Biochemist: The target is an NYN domain-containing protein from Eubacteriales: MKTAILVDGGFYTRRAQKVFGDISAKDRATELVNYCKRHLNSHGENNDLYRIFYYDCPPTSKRIYHPFLQKQVEQIILISGDSDFVSAAKLARREGIDFILDPLGAPIKPDLFEHIDGLRTCDKAYTQNVTAIHKK

The starting antibody Fv, with heavy (HC) and light (LC) chains each numbered sequentially, is: VH: QVQLQQSGSELVRPGASVKLSCKASGYNLAYVTMHWVKQRPGQGLEWIGTIRPATGRIYYDEKFKNKATLTVDTSSSTAFMQLSSLTSEDSAVYFCTRIDLRRIPGQGFDYWGQGTLVTVSA VL: QAVVTQESALTTSPGETVTLTCRSSTGAITENNYPNWVQEKPDHFFTGLIGDKGVRLPGVPARFSGSLIGHKAALTITGAQTEDESVYFCALPGNRHWVFGGGTKLTVL

This is the structural model for those sequences.
Amino acid sequence: MKTAILVDGGFYTRRAQKVFGDISAKDRATELVNYCKRHLNSHGENNDLYRIFYYDCPPTSKRIYHPFLQKQVEQIILISGDSDFVSAAKLARREGIDFILDPLGAPIKPDLFEHIDGLRTCDKAYTQNVTAIHKK
Amino acid sequence: QVQLQQSGSELVRPGASVKLSCKASGYNLAYVTMHWVKQRPGQGLEWIGTIRPATGRIYYDEKFKNKATLTVDTSSSTAFMQLSSLTSEDSAVYFCTRIDLRRIPGQGFDYWGQGTLVTVSA
Amino acid sequence: QAVVTQESALTTSPGETVTLTCRSSTGAITENNYPNWVQEKPDHFFTGLIGDKGVRLPGVPARFSGSLIGHKAALTITGAQTEDESVYFCALPGNRHWVFGGGTKLTVL
């Protein structure tokens, strides 16, 4: 499937620093690219990368969903913590685009979880337990 | 106490349709994908398709996209599979199973229904 | 579509270690397409054993472990017990689908 990967840059950097330690910005960028490649081939899938969108400010539903993506991609993988992405997930569903979240082991709200097509992590260092979903 | 309770055996004629049910208890359907699997006598298992109850997203194996229709009723916590235009090739035991999406890593077919026997007889 | 191949039958004895294998016709089994392992006991009693990345599913005894050996997946039962006599299925994930192997009948004598 043709796939866009959307990255909350601040969230990724903070989680990766906590889990893997402090490294140069260049090395962190290389690590992120390799992590995105793992997403494309994870769970027996062989997906084609459309683009990696890197957000250096915290993204919202308004900032992450773009109408043109429905013409270019079949799947969105969002690497971000728990935020109000419900509207973006609903839009992706209406447009026939799979919406996958990777919270890097952070817990997420049930409201968001109920609107995503999958929850994914591509490194064991980002392990979360079976009760990762917050109570409302 | 996760449980998937399937509907009883079906004896049907060729050309008819049948709707199988899989009632979930002990968990919220919003946590999972529901999957359907076919087992013919003396043969292995065939994956039919999946439904994400929370979003309504459905995928079918190519062999079943014109045979099976997956639905869910969240108010009764029940998944359904309708099989249409039945032939003798559809005689099998049909299972529902689930994957808990909250398990990362370690997602898998953890709990299974008891199966529903469908017999297509002239 | 992939063909998933398993041994048709294996025999072991209580207390022994036995390894079941799973192979794909389309390529190597890796961490990226790690299979599920499922147990079928008599009268269609199915339970999950091993999930993604070799993680044991809920309630599965520690004697069951999943691993990768070369280009194959393996299910190892360390210290087999008589109740482990079952059929074991390997399920391989693909793009929006799953493929099951033919199953291995394990006899414990």

Structural biologist: All structures and outcomes here are model predictions, untested by experiment.

Biochemist: How does the HC T55I variant compare with the starting design in affinity?

Structural biologist: It is predicted to match it closely, so Thr55 stays. In CDR-H2, threonine touches target His115 and hydrogen-bonds to Asp117. Isoleucine gives up that bond but lies against both residues and Arg93, perhaps an even trade.

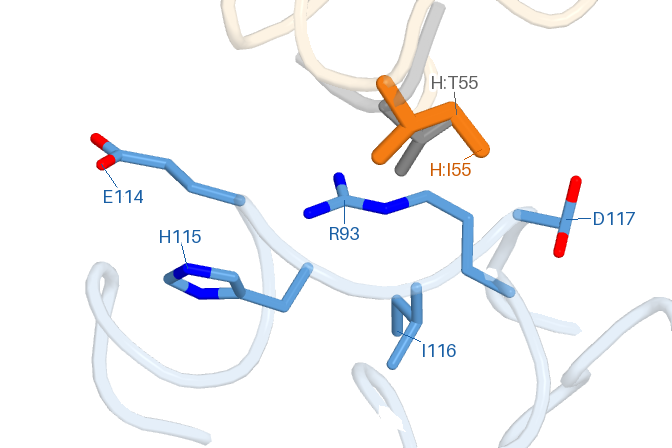
HC T55I near target Arg93, His115 and Asp117, with the old side chain gray, the new one orange and target residues blue. Only one of the repeated predictions is pictured each time, with dashes for its possible hydrogen bonds; a bond that most other predictions lack is treated as absent in the text.

Biochemist: Would HC I104Y tighten or loosen the grip?

Structural biologist: Loosen it, by prediction. Ile104 in CDR-H3 rests on target Leu119, Arg120 and Thr121. Tyrosine adds Thr127, Ala132 and a hydrogen bond to Thr121, but HC Gln107 loses its bond to the target Leu119 backbone. The ring may crowd the loop.

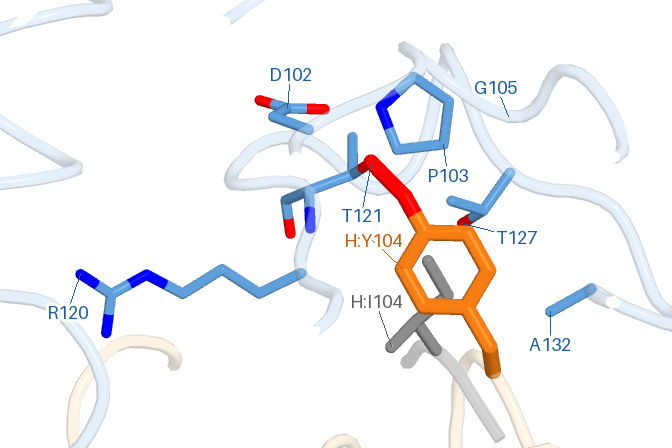
HC I104Y with target Arg120, Thr121, Thr127 and Ala132.

Biochemist: Does LC N95G make this a weaker binder?

Structural biologist: Not weaker; predicted stronger, and it becomes the running best. Asn95 in CDR-L3 touches target Glu45 and bonds to the Asn46 backbone. Glycine instead pairs backbone to backbone with target His43, so its flexibility probably helps the two loops meet.

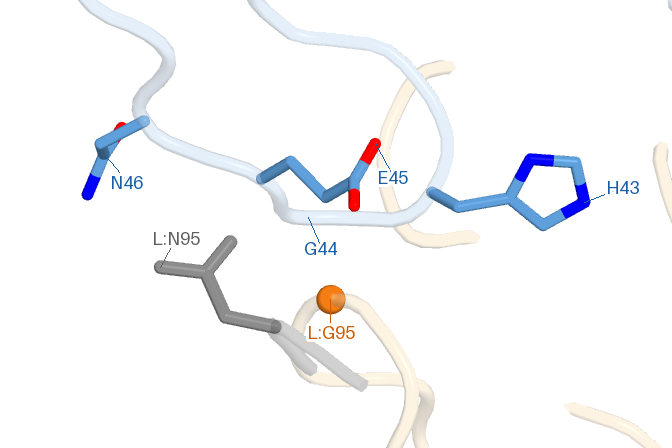
LC N95G beside the target loop from His43 to Asn46.

Biochemist: True or false: HC A54T would boost affinity.

Structural biologist: True, computed affinity goes up, and we keep it alongside LC Gly95. Alanine in CDR-H2 simply touches target Glu114. Threonine retains that contact and hydrogen-bonds to the Glu114 backbone, plausibly anchoring the loop, while its own backbone bonds to target Arg93. Elsewhere, LC Glu31 gains a salt bridge to target Lys124.

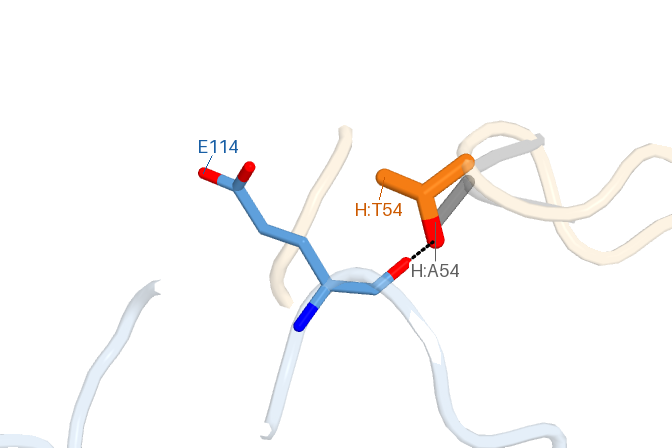
HC A54T beside target Glu114.

Biochemist: How does HC R57N compare with the running best?

Structural biologist: It falls short in the prediction. Arg57 in CDR-H2 forms salt bridges with target Asp98 and Asp117 and bonds to the Ile97 backbone. Asparagine still hydrogen-bonds to both aspartates, which suggests that this acidic pair wants arginine's charge and reach.

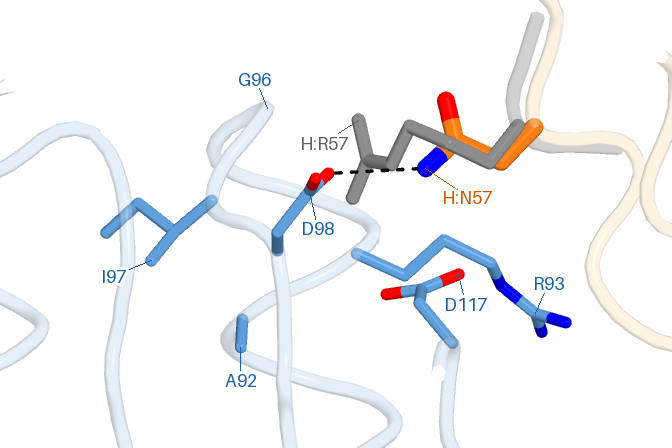
HC R57N with target Ile97, Asp98 and Asp117.

Biochemist: Would HC R52S tighten or loosen the grip?

Structural biologist: Loosen it greatly, the model says. Arg52 in CDR-H2 hydrogen-bonds to the backbone of target Phe113 and Ile116. Serine is presumably too short to do so, and the variant has no reliable docked position.

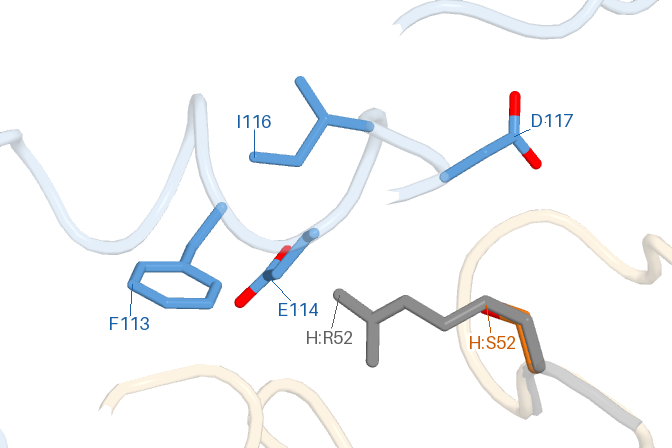
HC R52S near target Phe113 and Ile116.

Biochemist: Does HC R102W/P105L with LC P93Y weaken binding?

Structural biologist: Yes, it is predicted to be far weaker. In CDR-H3, Arg102 lies against target Phe113 and Ile133, and Pro105 against Thr127; LC Pro93 touches target His43. Added bulk and the loss of two prolines could distort the loops, but the complex is too uncertain to inspect, and no single substitution can be blamed.

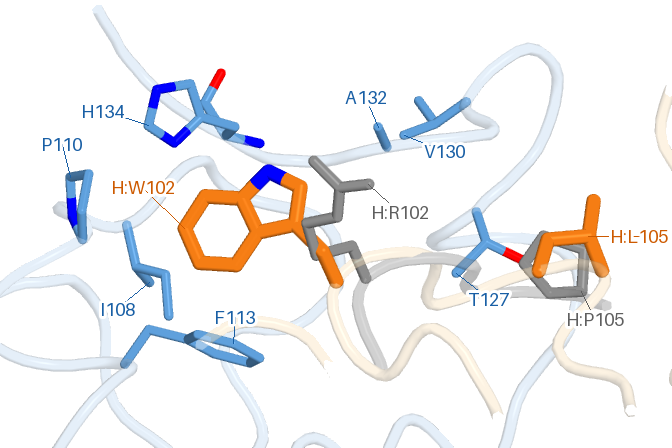
HC R102W and P105L near target Phe113, Thr127 and Ala132.

Biochemist: True or false: HC T55E with LC P93S/R96Q would boost affinity.

Structural biologist: False; predicted affinity drops sharply, with no dependable pose. Glutamate would put negative charge beside target Asp117, serine replaces the ring touching target His43, and glutamine cannot keep LC Arg96's salt bridge to target Asp98. Any of these could contribute.

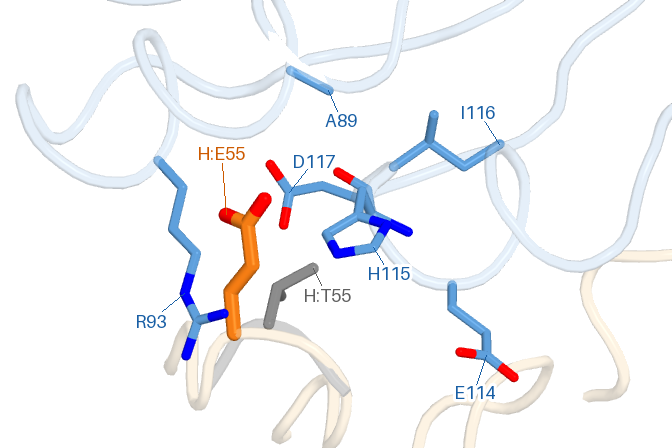
HC T55E near target Arg93, His115 and Asp117, with the variant laid onto the earlier design's pose.

Biochemist: How does HC T55I with LC D52H/K53M compare?

Structural biologist: It is predicted to outperform the running best, and all three substitutions carry forward. In CDR-L2, Asp52 and Lys53 have no stable hold on the target at this stage. Histidine now meets target His43, and methionine lies along Cys122, Asp123 and Lys124, removing a positive charge near that lysine. HC Ile55 again covers target Arg93, His115 and Asp117. Its earlier neutral result points toward the LC pair, though the background has since changed.

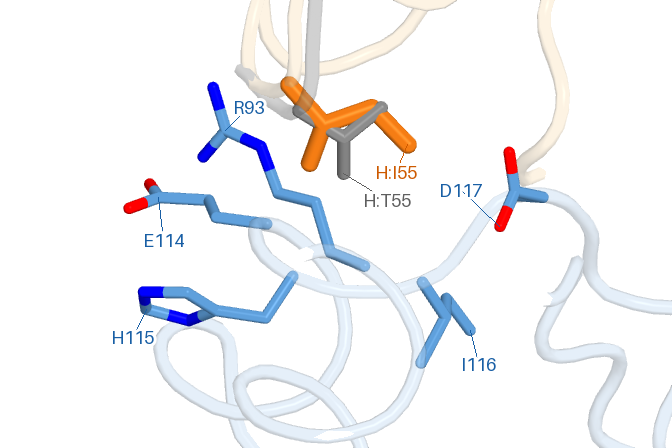
HC T55I with target Arg93, His115 and Asp117.

Biochemist: Would LC M53I tighten or loosen the grip?

Structural biologist: Loosen it considerably, by prediction. Isoleucine keeps target Lys124 but loses methionine's contacts with Cys122 and Asp123, and LC Asn32 lets go of target Arg38. Hydrophobicity alone seems insufficient; a long, flexible chain appears to fit better.

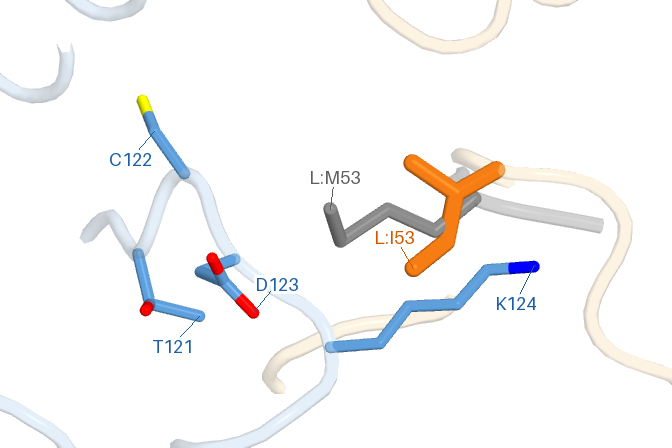
LC M53I beside target Cys122, Asp123 and Lys124.

Biochemist: Does HC L101K make a weaker binder?

Structural biologist: Yes, a much weaker one in the model. Leu101 in CDR-H3 sits against target Phe113. With lysine the pose shifts: it forms a salt bridge to target Glu45 but comes close to the positive Arg120, and HC Arg52 loses its bonds to target Phe113 and Ile116. The charge seems to disrupt a nonpolar contact that helps position the binder.

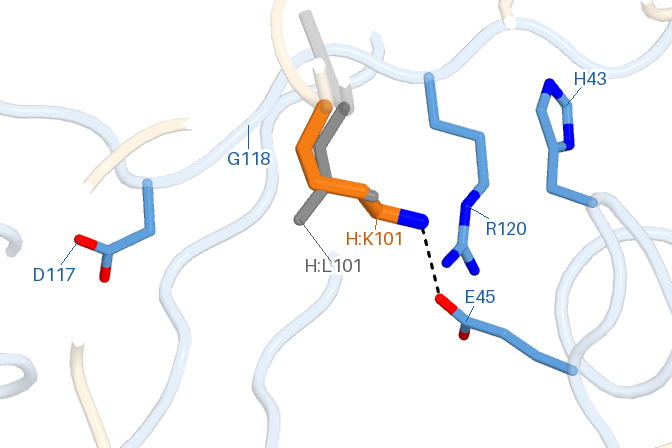
HC L101K near target Glu45 and Arg120, with the old binder laid onto the new pose.

Biochemist: True or false: HC Y31A/I55V with LC N33F would boost affinity.

Structural biologist: False; computed affinity goes down. HC position 31 only grazes target Phe113 either way, and valine loses isoleucine's contact with target Asp117. LC Phe33 covers target Ser42, His43 and Gly44 more than asparagine does, yet the LC Glu31 salt bridge to target Lys124 disappears. The individual effects can't be separated.

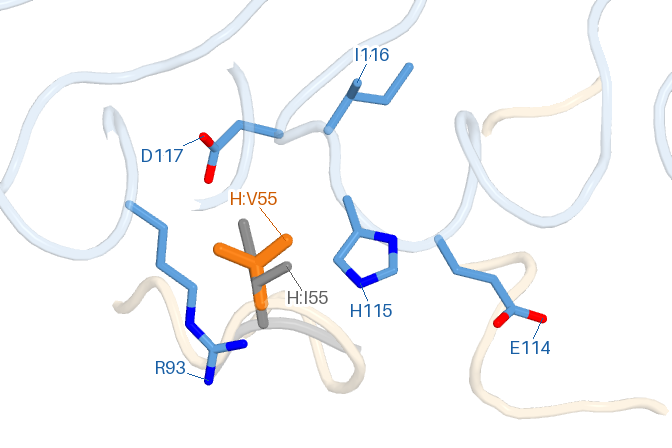
HC I55V with target Arg93, His115 and Asp117.

Biochemist: How does HC A30K compare with the running best?

Structural biologist: The predicted affinities are about equal, so Ala30 stays. Both residues touch target Glu114 from CDR-H1, and lysine adds a salt bridge. Such a pair may gain little if water competes for the charges.

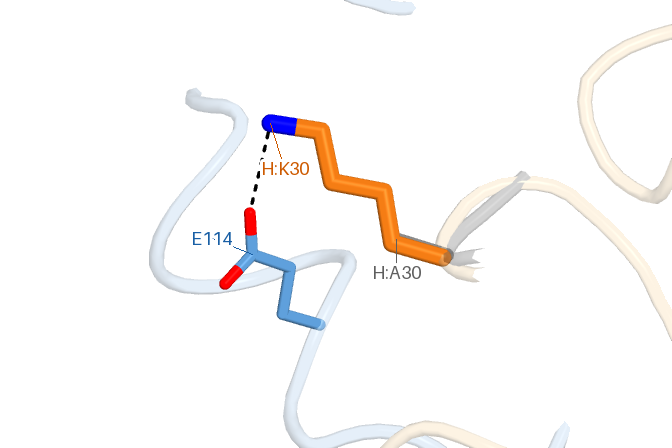
HC A30K beside target Glu114.

Biochemist: Would LC N32S tighten or loosen the grip?

Structural biologist: It is expected to loosen it. Asn32 in CDR-L1 bonds to the target Arg38 backbone and touches Arg38 and Ser42. Serine keeps the backbone pairing with target His43 and picks up Asn41 and Gly44, but seems too short to reach Arg38.

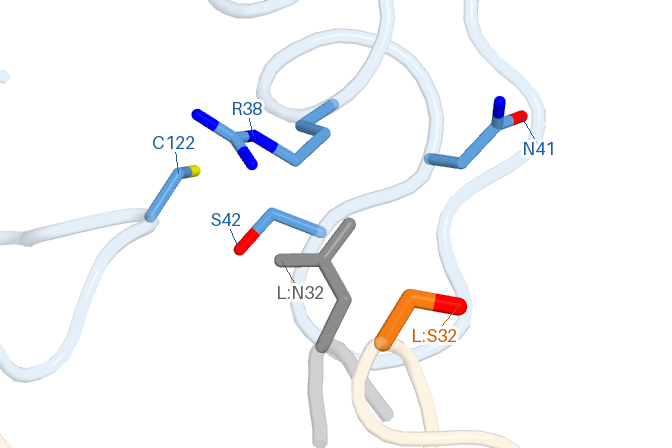
LC N32S with target Arg38, Asn41 and Ser42.

Biochemist: Does LC M53N weaken binding?

Structural biologist: Yes, by a large predicted margin. Asparagine holds none of methionine's contacts with target Cys122, Asp123 and Lys124. As with isoleucine, HC Pro105 also loses target Lys124, so methionine may support neighboring contacts too.

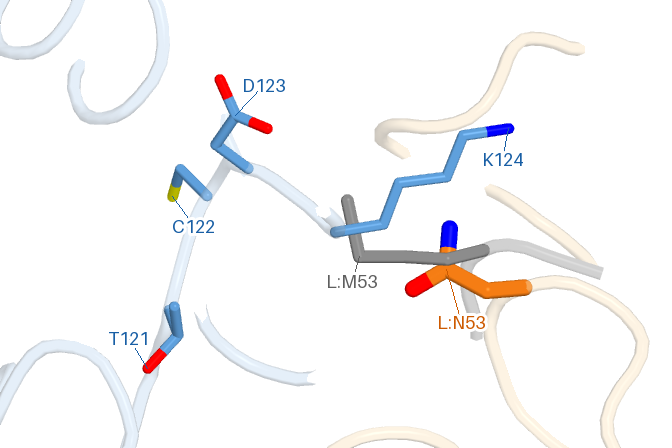
LC M53N near target Cys122, Asp123 and Lys124.

Biochemist: True or false: HC Y31W/Y59N with LC G94L would boost affinity.

Structural biologist: False; modelled affinity stays level, and the running best stands. HC Trp31, like tyrosine, only brushes target Phe113. HC Asn59 loses tyrosine's hydrogen bond to target Asp98, while LC Leu94 gains a backbone bond to target His43, which glycine hardly touches. These may cancel, or each may matter little.

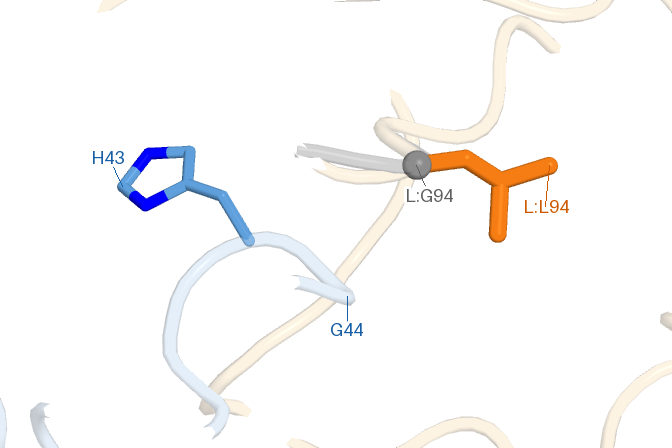
LC G94L beside target His43 and Gly44.

Biochemist: How does HC R57E/Q107S with LC V55D compare?

Structural biologist: It falls far short in the prediction, with no trustworthy pose. HC Glu57 would face target Asp98 and Asp117, probably turning attraction into repulsion. However, serine may also miss HC Gln107's bond to the target Leu119 backbone, and LC Asp55 adds charge where valine skims target Lys124, so the cause isn't isolated.

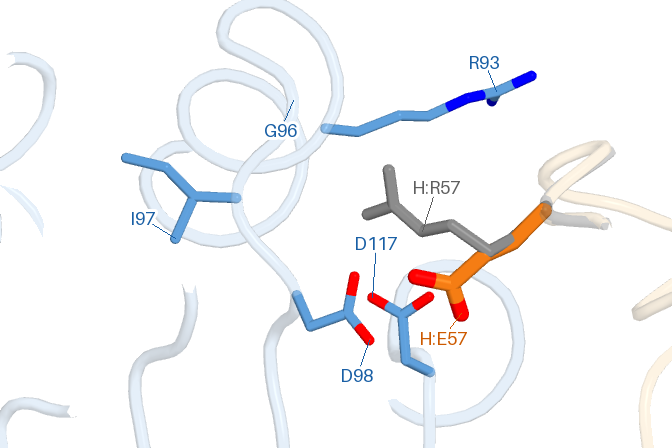
HC R57E near target Asp98 and Asp117, with the variant laid onto the earlier design's pose.

Biochemist: Which design is best overall?

Structural biologist: The one carrying HC A54T/T55I and LC D52H/K53M/N95G, predicted to bind far better than the start, with a confidently modelled interface: VH: QVQLQQSGSELVRPGASVKLSCKASGYNLAYVTMHWVKQRPGQGLEWIGTIRPTIGRIYYDEKFKNKATLTVDTSSSTAFMQLSSLTSEDSAVYFCTRIDLRRIPGQGFDYWGQGTLVTVSA VL: QAVVTQESALTTSPGETVTLTCRSSTGAITENNYPNWVQEKPDHFFTGLIGHMGVRLPGVPARFSGSLIGHKAALTITGAQTEDESVYFCALPGGRHWVFGGGTKLTVL

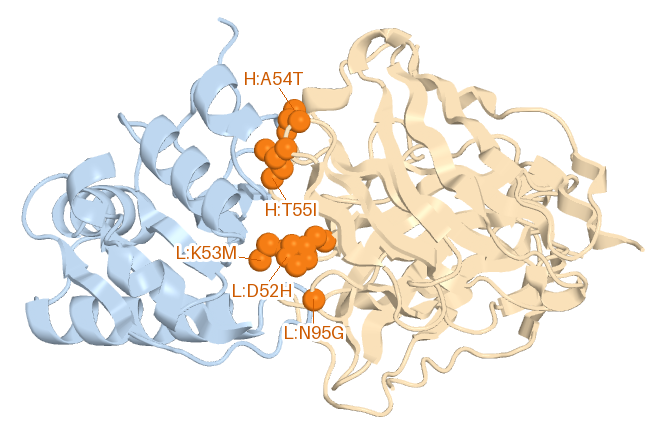
The whole final complex, target pale blue and binder pale orange, with side chains that differ from the start as orange spheres.

Biochemist: What does this target want from a binder?

Structural biologist: On the HC, the predictions favor Arg52 reaching the backbone of target Phe113 and Ile116, Arg57 bridging target Asp98 and Asp117, and a small hydrogen-bonding Thr54 at target Glu114. They prefer nonpolar Leu101 against target Phe113, and isoleucine over tyrosine at HC 104, beside target Leu119 and Arg120. HC 30 accepts alanine or lysine, and HC 55 threonine or isoleucine.

On the LC, they favor a long, flexible Met53 along target Cys122 to Lys124, Asn32 reaching target Arg38, and Gly95 pairing with the backbone of the target's His43 loop.

They argue against shortening HC Arg52, HC Arg57 or LC Asn32, putting lysine at HC 101, or using a branched or short polar residue at LC 53. Acidic residues facing the target's aspartates also look unfavorable, though those appear only in combined variants.